User: I want to learn what makes a nanobody better against a sulfurtransferase from Gammaproteobacteria. The sequence I have may be only one domain of it. Where do we start?
Target sequence: MGLLINGEEVLTDEYGYLIHSSDWHENIATVIAEEEAITLVKDHWHVIYLLRNFYQQYHKTPPIRILVNQLAVQIGSEKANSLYLNNLFPKGVLKQASKLAGLPRPARCM
Starting nanobody: DVQLVESGGGLVQPGGSLRLSCAASESIFKTNAMAWYRQGPGEQRELVAVILSSGLTIYADSVKGRFTISRDNAKNMVYLLMSNLRPEDTAVYYCNRDGGGPWGQGTQVTVSS

Co-folded model of the target and the binder:
Amino acid sequence: MGLLINGEEVLTDEYGYLIHSSDWHENIATVIAEEEAITLVKDHWHVIYLLRNFYQQYHKTPPIRILVNQLAVQIGSEKANSLYLNNLFPKGVLKQASKLAGLPRPARCM
Amino acid sequence: DVQLVESGGGLVQPGGSLRLSCAASESIFKTNAMAWYRQGPGEQRELVAVILSSGLTIYADSVKGRFTISRDNAKNMVYLLMSNLRPEDTAVYYCNRDGGGPWGQGTQVTVSS
Repeated sequence: MGLLINGEEVLTDEYGYLIHSSDWHENIATVIAEEEAITLVKDHWHVIYLLRNFYQQYHKTPPIRILVNQLAVQIGSEKANSLYLNNLFPKGVLKQASKLAGLPRPARCM
Repeated sequence: DVQLVESGGGLVQPGGSLRLSCAASESIFKTNAMAWYRQGPGEQRELVAVILSSGLTIYADSVKGRFTISRDNAKNMVYLLMSNLRPEDTAVYYCNRDGGGPWGQGTQVTVSS
């Protein structure tokens, strides 16, 4: 499985998640977003980099509560809530955000 | 291969300022996000700031409001302006293309009275 980036194939699993998170770069996220029908705005990128930084430190994705708390530092607590995150990632916050961030497929838990 | 060279570190007192520079050996900044990372003594490397190819900037919680990332694509340069420095900002700072290694030697920032 793979994504085609400037004529080069980047390996993915059958669900579209990168095999090697080190292959990730900005254009990978853009290509995945097109496949996920997401128009990337600043707050998508905030979440993407929060996830990547958390994964670099802890080798797992954060629970939604921690993600909301971290995002609130970036965009304010009135805006950063689970409803807003669901609007950014309508098919599943951790599912879509992890894919965009080039991280392993998350277990479906909070 | 593209090489990234960090400079501008040094010893500074708390509350002080420094500007770090990252020079690329090739013109890669137009199409790549660039990032600053740091690694303190006995700590893991952490993301500090990102500037996307579009110019959008993203900051770690710990530095937001104090640090500013910028780029000059014509000069193949990325900068990190650090203000109101604290002892916990003491680290080796690395510039990297957002996609992983290899890492350069970095530039040491030491915030101490």

Expert: Start with how the nanobody is modelled to sit. Residues are numbered sequentially along each chain. The binder's CDR2 lies over a mostly helical surface: Leu52, Leu56 and Ile58 contact a target patch that includes Trp45 and Tyr49, with His46 and Lys42 beside it, and Val50 also meets Tyr49. Ser53 hydrogen-bonds to target Glu26 through both backbone and side chain, and the backbone of Ala33 bonds to Glu26 too. At one edge, binder Tyr59, Asp61 and Lys64 gather around target Gln74. In CDR3, Asp98 hydrogen-bonds to Tyr49 and touches Trp24, while Gly99 has no steady partner. All of this, structures and rankings alike, comes from a prediction model rather than from measurement, and may not reflect real binding.

User: Gly99 sounds like an opening. What does G99F do?

Expert: It ranks worse than the starting design, which remains the incumbent. Phe99 does find partners, touching target Arg52, Asn53 and Gln56. Meanwhile Asp98 trades its hydrogen bond to Tyr49 for a salt bridge with Arg52, and Asp61 loses its hydrogen bond to Gln74. The lost polar contacts may offset the new aromatic ones, though the contacts don't settle it.

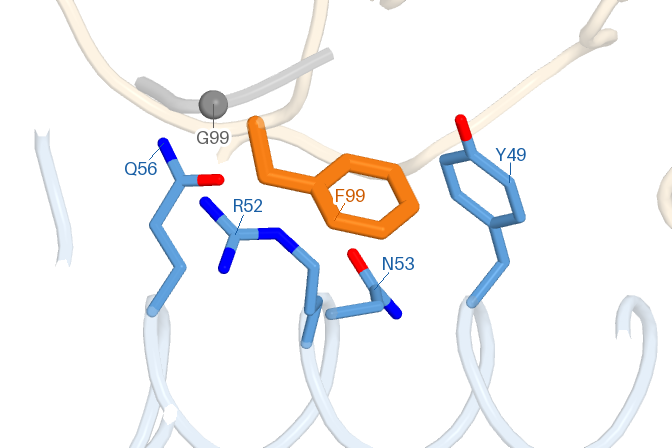
Close-up of G99F, with the old side chain in gray, the new one in orange, and target residues Tyr49, Arg52, Asn53 and Gln56 in blue. Throughout, dashed lines are the polar contacts of just the one model drawn; the discussion ignores those that don't recur across predictions.

User: Next, I58H in CDR2 together with G99I in CDR3?

Expert: This pair ranks better, and it becomes the incumbent. Ile58 had rested against Trp45, His46 and Tyr49. His58 gives up Trp45 but hydrogen-bonds to His46 and also reaches Leu50 and Gln74. Ile99 now touches Trp24 and His25, where glycine had nothing steady. A polar ring beside His46 and a greasy side chain beside Trp24 are both chemically reasonable, but the two changes came together, so neither can claim the predicted gain.

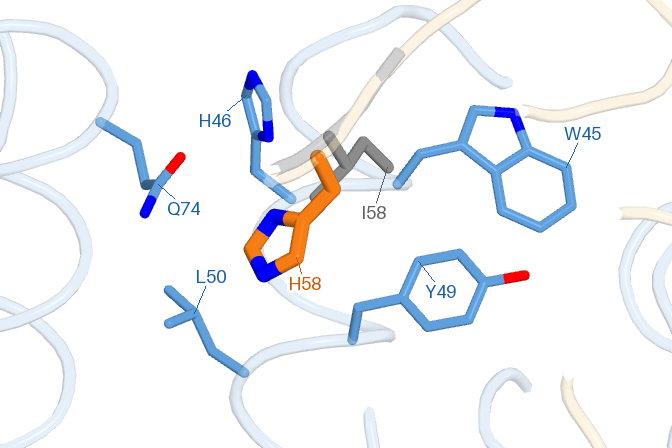
Close-up of I58H beside target residues Trp45, His46, Tyr49, Leu50 and Gln74.

User: Now CDR1. What about T31Y?

Expert: Predicted binding is weaker, so the incumbent stays. Thr31 only grazes Glu26 and Asn27 on the target, and Tyr31 does the same. The larger aromatic side chain gains no firm partner for its size. That may make it a poor trade, but the contacts themselves don't explain the loss.

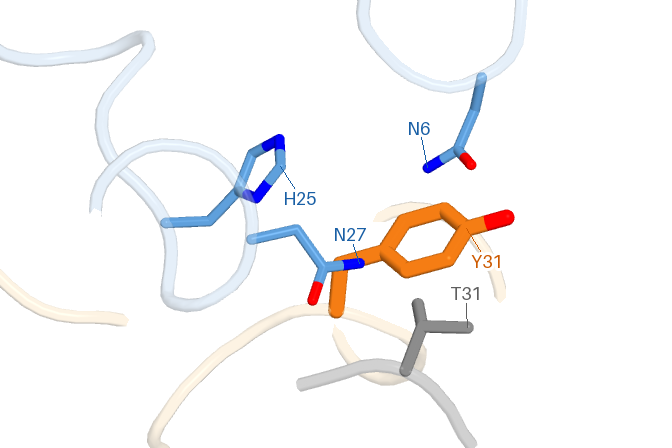
Close-up of T31Y near target residues Asn6, His25 and Asn27.

User: And its neighbor, N32Y?

Expert: It is predicted to impair binding badly, and the incumbent is kept. This is puzzling on contacts alone. Asn32 had only a light touch on Glu26, whereas Tyr32 lies against His25. Elsewhere, binder Leu47 gains Asn53 and Leu56 gains Trp45. Perhaps the much bulkier side chain carries a cost that a contact list doesn't show.

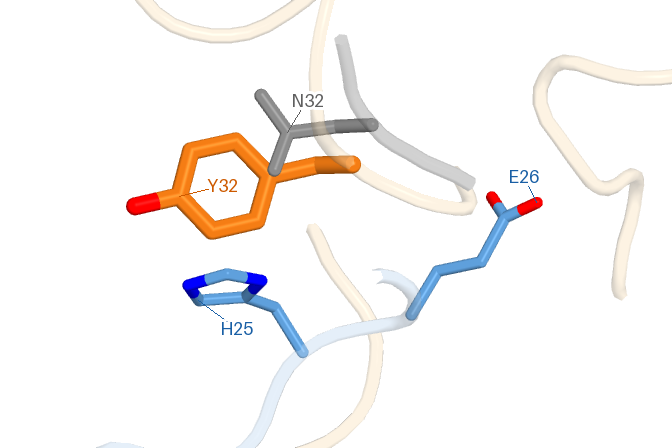
Close-up of N32Y near target residues His25 and Glu26.

User: What happens with three changes at once: V50I, Y59E and D98Y?

Expert: A large predicted loss, so the incumbent holds. Before the changes, Val50 touches Tyr49, the backbone of Tyr59 bonds to Gln74, and Asp98 hydrogen-bonds to Tyr49 while contacting Trp24. The new design has no trustworthy modelled placement, so its contacts can't be read. Swapping aspartate for tyrosine removes a negative charge near Arg52, which may hurt, but the three changes can't be separated.

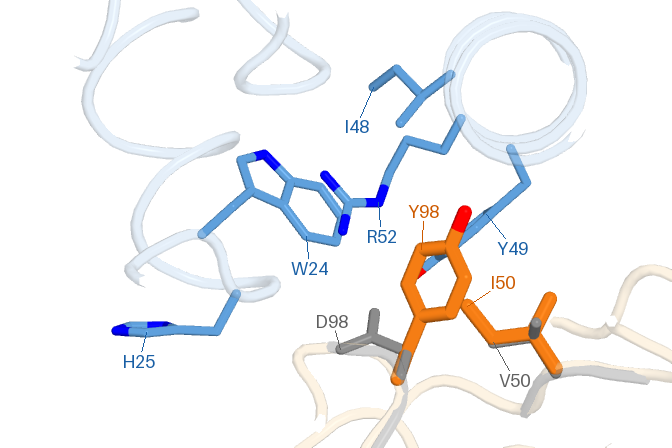
Close-up of D98Y and V50I, with target residues Trp24, His25, Ile48, Tyr49 and Arg52.

User: Then L56F, T57A and H58F, all in a row in CDR2?

Expert: This design ranks far worse, and the incumbent carries on. Leu56 had rested on Lys42, Thr57 had lightly touched His46, and His58 had bonded to His46 while contacting Tyr49, Leu50 and Gln74. With the changes, the model no longer settles on a reliable arrangement. Two bulkier phenylalanines so close together may be hard to fit, but nothing here shows which change does the damage.

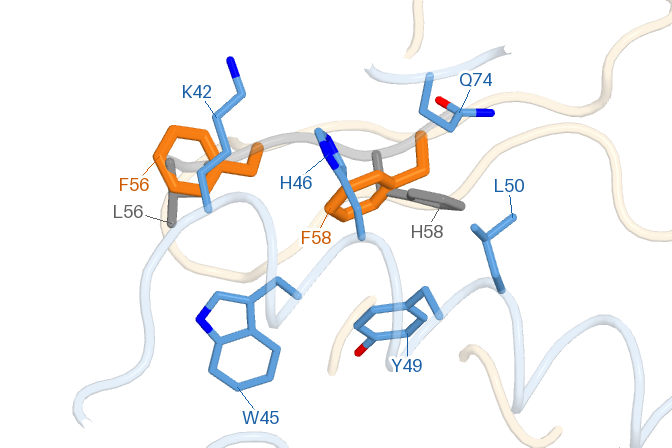
Close-up of H58F and L56F, with target residues Lys42, Trp45, His46, Tyr49, Leu50 and Gln74.

User: Try L56F again, this time with T57Y and D98E.

Expert: Again the modelled interaction gets much weaker, and the incumbent is unchanged. The lost starting points are Leu56 against Lys42, Thr57 near His46, and Asp98 with its hydrogen bond to Tyr49. No dependable pose replaces them. D98E keeps the negative charge and only lengthens the side chain, so the added bulk at 56 and 57 may matter more. That is a guess, since L56F has been seen only in company.

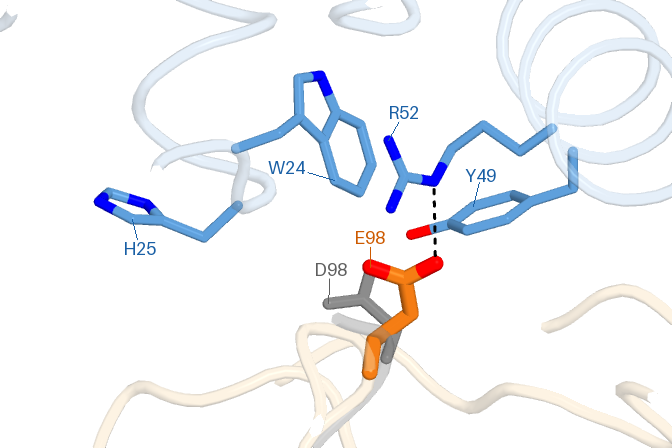
Close-up of D98E, with target residues Trp24, His25, Tyr49 and Arg52.

User: What about Y59W by itself?

Expert: It ranks worse, leaving the incumbent in place. The hydrogen bond from residue 59 to Gln74 survives, as it can, because the binder's backbone makes it. Around it, Asp61 loses its hydrogen bond to Gln74 and Lys64 its contact there. Asp98 swaps its bond to Tyr49 for a salt bridge with Arg52, Leu47 gains Asn53, and Ile99 gains Gln56. The larger tryptophan may disturb the polar edge at Gln74, though the mixed contacts leave that uncertain.

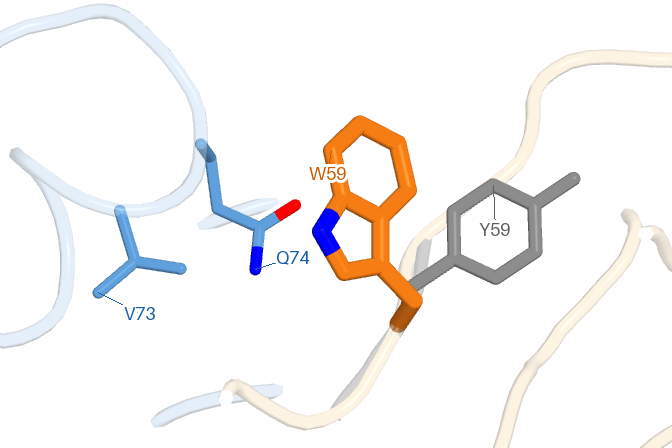
Close-up of Y59W beside target residues Val73 and Gln74.

User: Suppose Y59W comes with V50L and I99F?

Expert: Now the design ranks better and takes over as the incumbent. Leu50 keeps the contact with Tyr49, and Trp59 keeps its backbone bond to Gln74. Phe99 leaves Trp24 and His25 for Arg52, Tyr55, Gln56 and Leu103. Ala33 gains Tyr49, Leu47 gains Asn53, and Leu56 gains Trp45. In exchange, the backbone bond from Arg45 to Gln56, the contact of His58 with Tyr49 and the bond from Asp61 to Gln74 all go. An aromatic ring plausibly suits the greasy surface of Tyr55 and Leu103. Y59W alone ranked worse, so its companions seem to matter, but their shares are unknown.

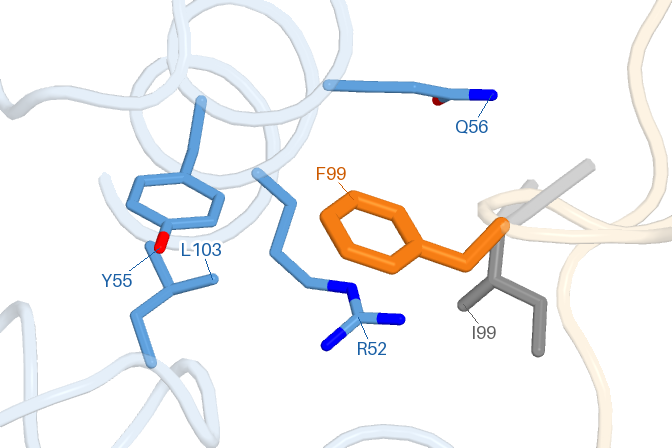
Close-up of I99F, with target residues Arg52, Tyr55, Gln56 and Leu103.

User: Next, A33L, L50Y and S53G.

Expert: Predicted binding is far weaker, and the incumbent survives. Ala33 bonds to Glu26 through its backbone and touches Tyr49, Leu50 also meets Tyr49, and Ser53 bonds to Glu26 through backbone and side chain. The altered design yields no interface firm enough to interpret. Glycine has no side chain to keep Ser53's second bond, which may contribute, but two enlarged residues changed alongside it.

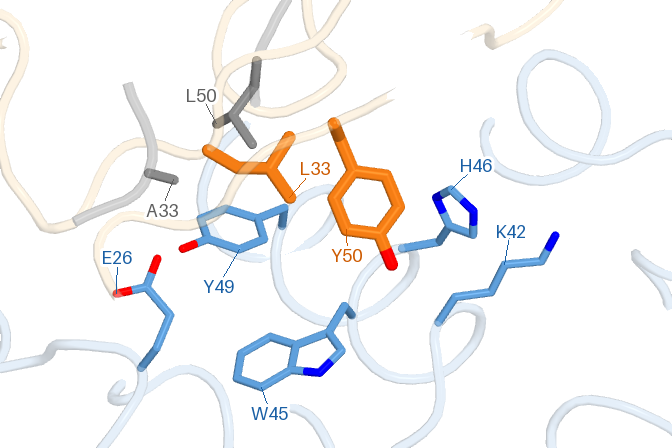
Close-up of A33L and L50Y, with target residues Glu26, Lys42, Trp45, His46 and Tyr49.

User: And D98E on its own?

Expert: It is predicted to impair binding, so the incumbent remains. Glu98 retains everything Asp98 had: contact with Tyr49 and Arg52, and the salt bridge to Arg52. But the whole pose shifts, and neighboring Phe99 loses Tyr55 and Leu103. The right charge with one extra carbon may be slightly too long for this spot.

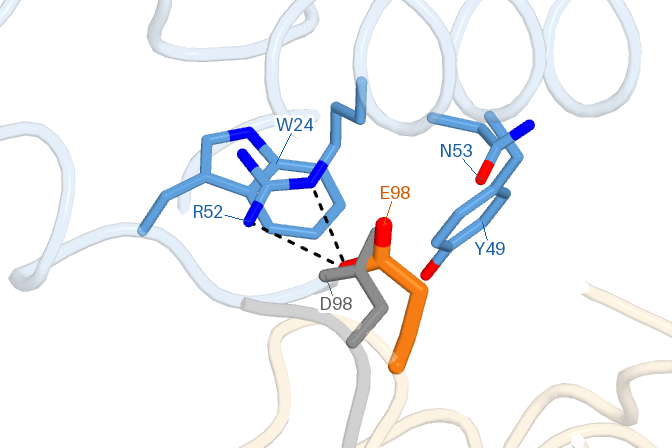
Close-up of D98E, with target residues Trp24, Tyr49, Arg52 and Asn53.

User: What does L52M do in CDR2?

Expert: A predicted gain, and since it is a single change, the credit is its own. M52 joins the incumbent. Oddly, contacts are lost, not added: Met52 still lies against Trp45 and Tyr49 but drops Glu26, and Leu56 drops Trp45. Methionine is greasy like leucine but unbranched and more flexible, so it may fit the aromatic surface better. The contact list alone wouldn't predict this.

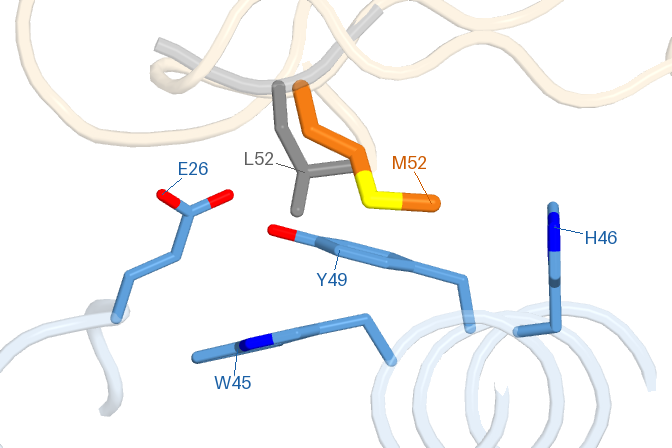
Close-up of L52M, with target residues Glu26, Trp45, His46 and Tyr49.

User: How about the small swap T57S?

Expert: It ranks about the same, so the incumbent is retained. Both threonine and serine just brush His46 and Gln74. Binder Arg97 does come close to target Arg52, two like charges that should repel, yet the ranking hardly moves. Serine is simply threonine without a methyl group, so a small effect is unsurprising.

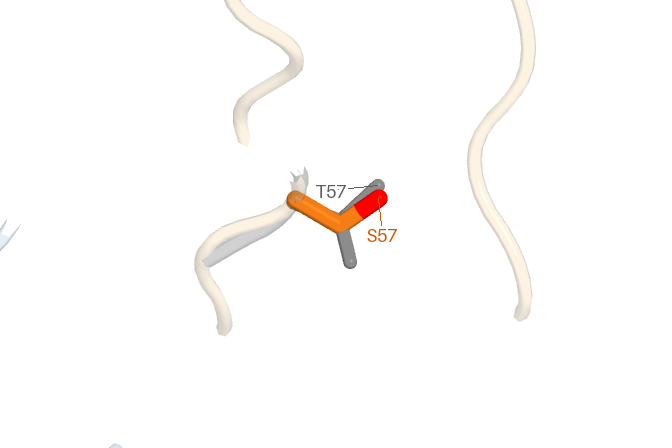
Close-up of T57S, where no target residue is close enough to be drawn.

User: Then T31S, L56G and W59N together?

Expert: The design ranks worse, and the incumbent stands. Ser31 touches the target as lightly as Thr31 did, and Asn59 keeps the backbone bond to Gln74. The clear loss is at 56, where leucine had covered Lys42 and His46 and glycine, lacking a side chain, has no steady contact. Arg97 also nears Arg52 again. The missing leucine is a likely contributor, not a proven one.

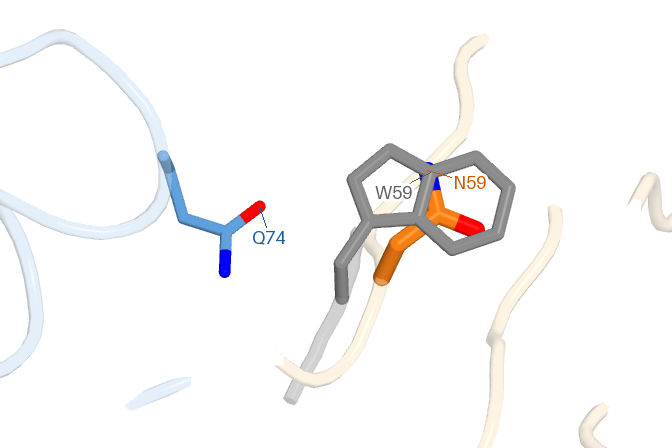
Close-up of W59N beside target residue Gln74.

User: Now T31V, H58I and W59F?

Expert: The modelled interaction gets stronger, and this design is the new incumbent. Val31 settles against His25, where threonine had only a faint touch. Ile58, the residue the starting design had, gives up the hydrogen bond to His46 but contacts His46, Tyr49, Leu50 and Gln74. Phe59 keeps the backbone bond to Gln74. In addition, Met52 reaches His46, and the backbones of Thr57 and Phe99 bond to His46 and Gln56. Greasier side chains plausibly suit Tyr49 and Leu50, though the three changes share the credit.

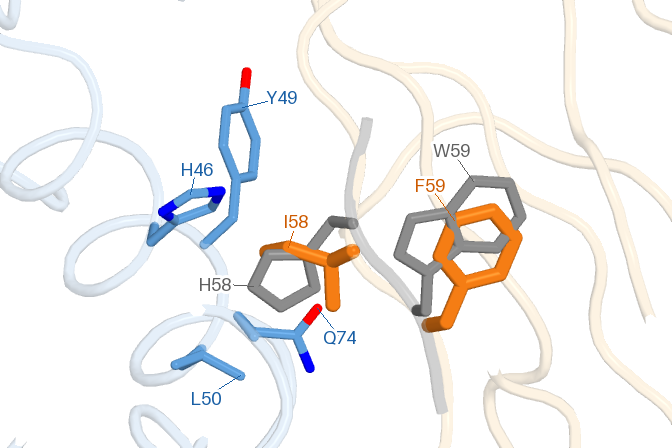
Close-up of H58I and W59F, with target residues His46, Tyr49, Leu50 and Gln74.

User: What if L50V is paired with F99G?

Expert: A severe predicted loss, so the incumbent is not replaced. Val50 still touches Tyr49. Gly99, however, merely brushes Gln56, where Phe99 had contacted Arg52, Tyr55, Gln56 and Leu103 and made a backbone bond to Gln56. Met52 trades His46 for Glu26, Thr57 loses its bond to His46, and Ile58 loses Leu50. Removing the aromatic side chain probably accounts for much of this, but L50V came with it.

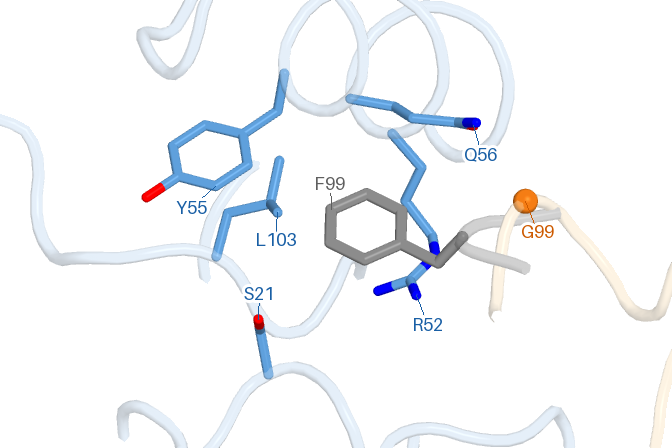
Close-up of F99G, with target residues Ser21, Arg52, Tyr55, Gln56 and Leu103.

User: And V31S, N32I and F59A?

Expert: This one ranks level with the incumbent, which therefore stays. Ser31 swaps the His25 contact for a backbone-to-backbone hydrogen bond with Glu26, Ile32 gains Trp24, and Ala59 keeps the backbone bond to Gln74. Against that, the backbone bonds of Thr57 to His46 and Phe99 to Gln56 disappear. Gains and losses may roughly cancel.

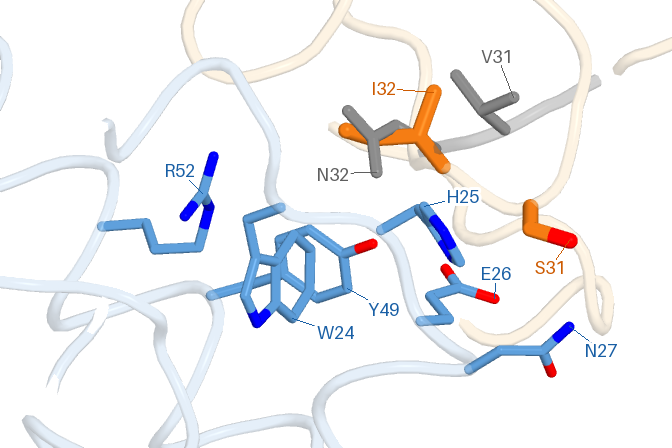
Close-up of N32I and V31S, with target residues Trp24, His25, Glu26, Asn27, Tyr49 and Arg52.

User: So which design finishes on top, and what does it carry?

Expert: The one that brought in T31V, H58I and W59F. It ranks far better than the starting design, from which it differs by T31V, V50L, L52M, Y59F and G99F.
Final nanobody: DVQLVESGGGLVQPGGSLRLSCAASESIFKVNAMAWYRQGPGEQRELVALIMSSGLTIFADSVKGRFTISRDNAKNMVYLLMSNLRPEDTAVYYCNRDFGGPWGQGTQVTVSS

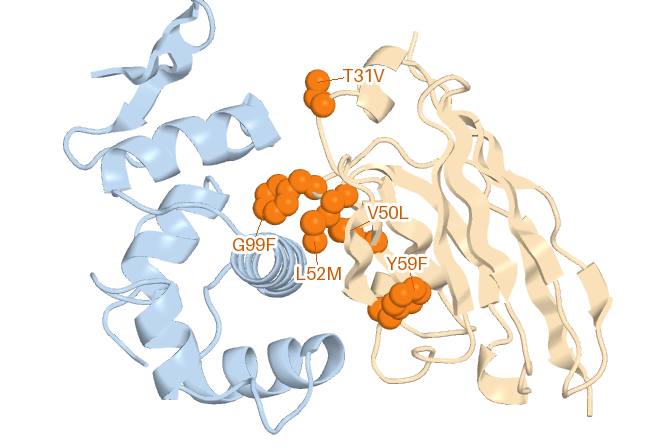
The whole final complex, target in pale blue and binder in pale orange, with the side chains that differ from the start as orange spheres.

User: What, then, does this target want from a binder?

Expert: The predictions favor a greasy CDR2 over Trp45, His46 and Tyr49. Methionine at 52 is the best-supported choice, since it beat leucine alone. Leucine at 50 and isoleucine at 58 serve in the best design, though valine at 50 also touches Tyr49 and histidine at 58 also appeared in an improved design. Keep leucine at 56, over Lys42: phenylalanine and glycine there appeared only in losing groups.

Ser53 should stay, as a small polar partner for Glu26. At 59 the backbone makes the bond to Gln74, so several side chains keep it. Phenylalanine is in the best design, and tryptophan alone ranked worse.

In CDR3, the predictions favor a short acid at 98, facing Arg52 and Tyr49; glutamate alone ranked worse. Position 99 wants an aromatic ring reaching Tyr55 and Leu103, but context matters, because G99F alone lost in the starting design.

In CDR1, keep 31 modest in size and avoid tyrosine at 31 and especially at 32, where it cost a great deal. Be wary, too, of bulky swaps made together in CDR2, and of judging by contact number: some designs gained contacts and still ranked worse.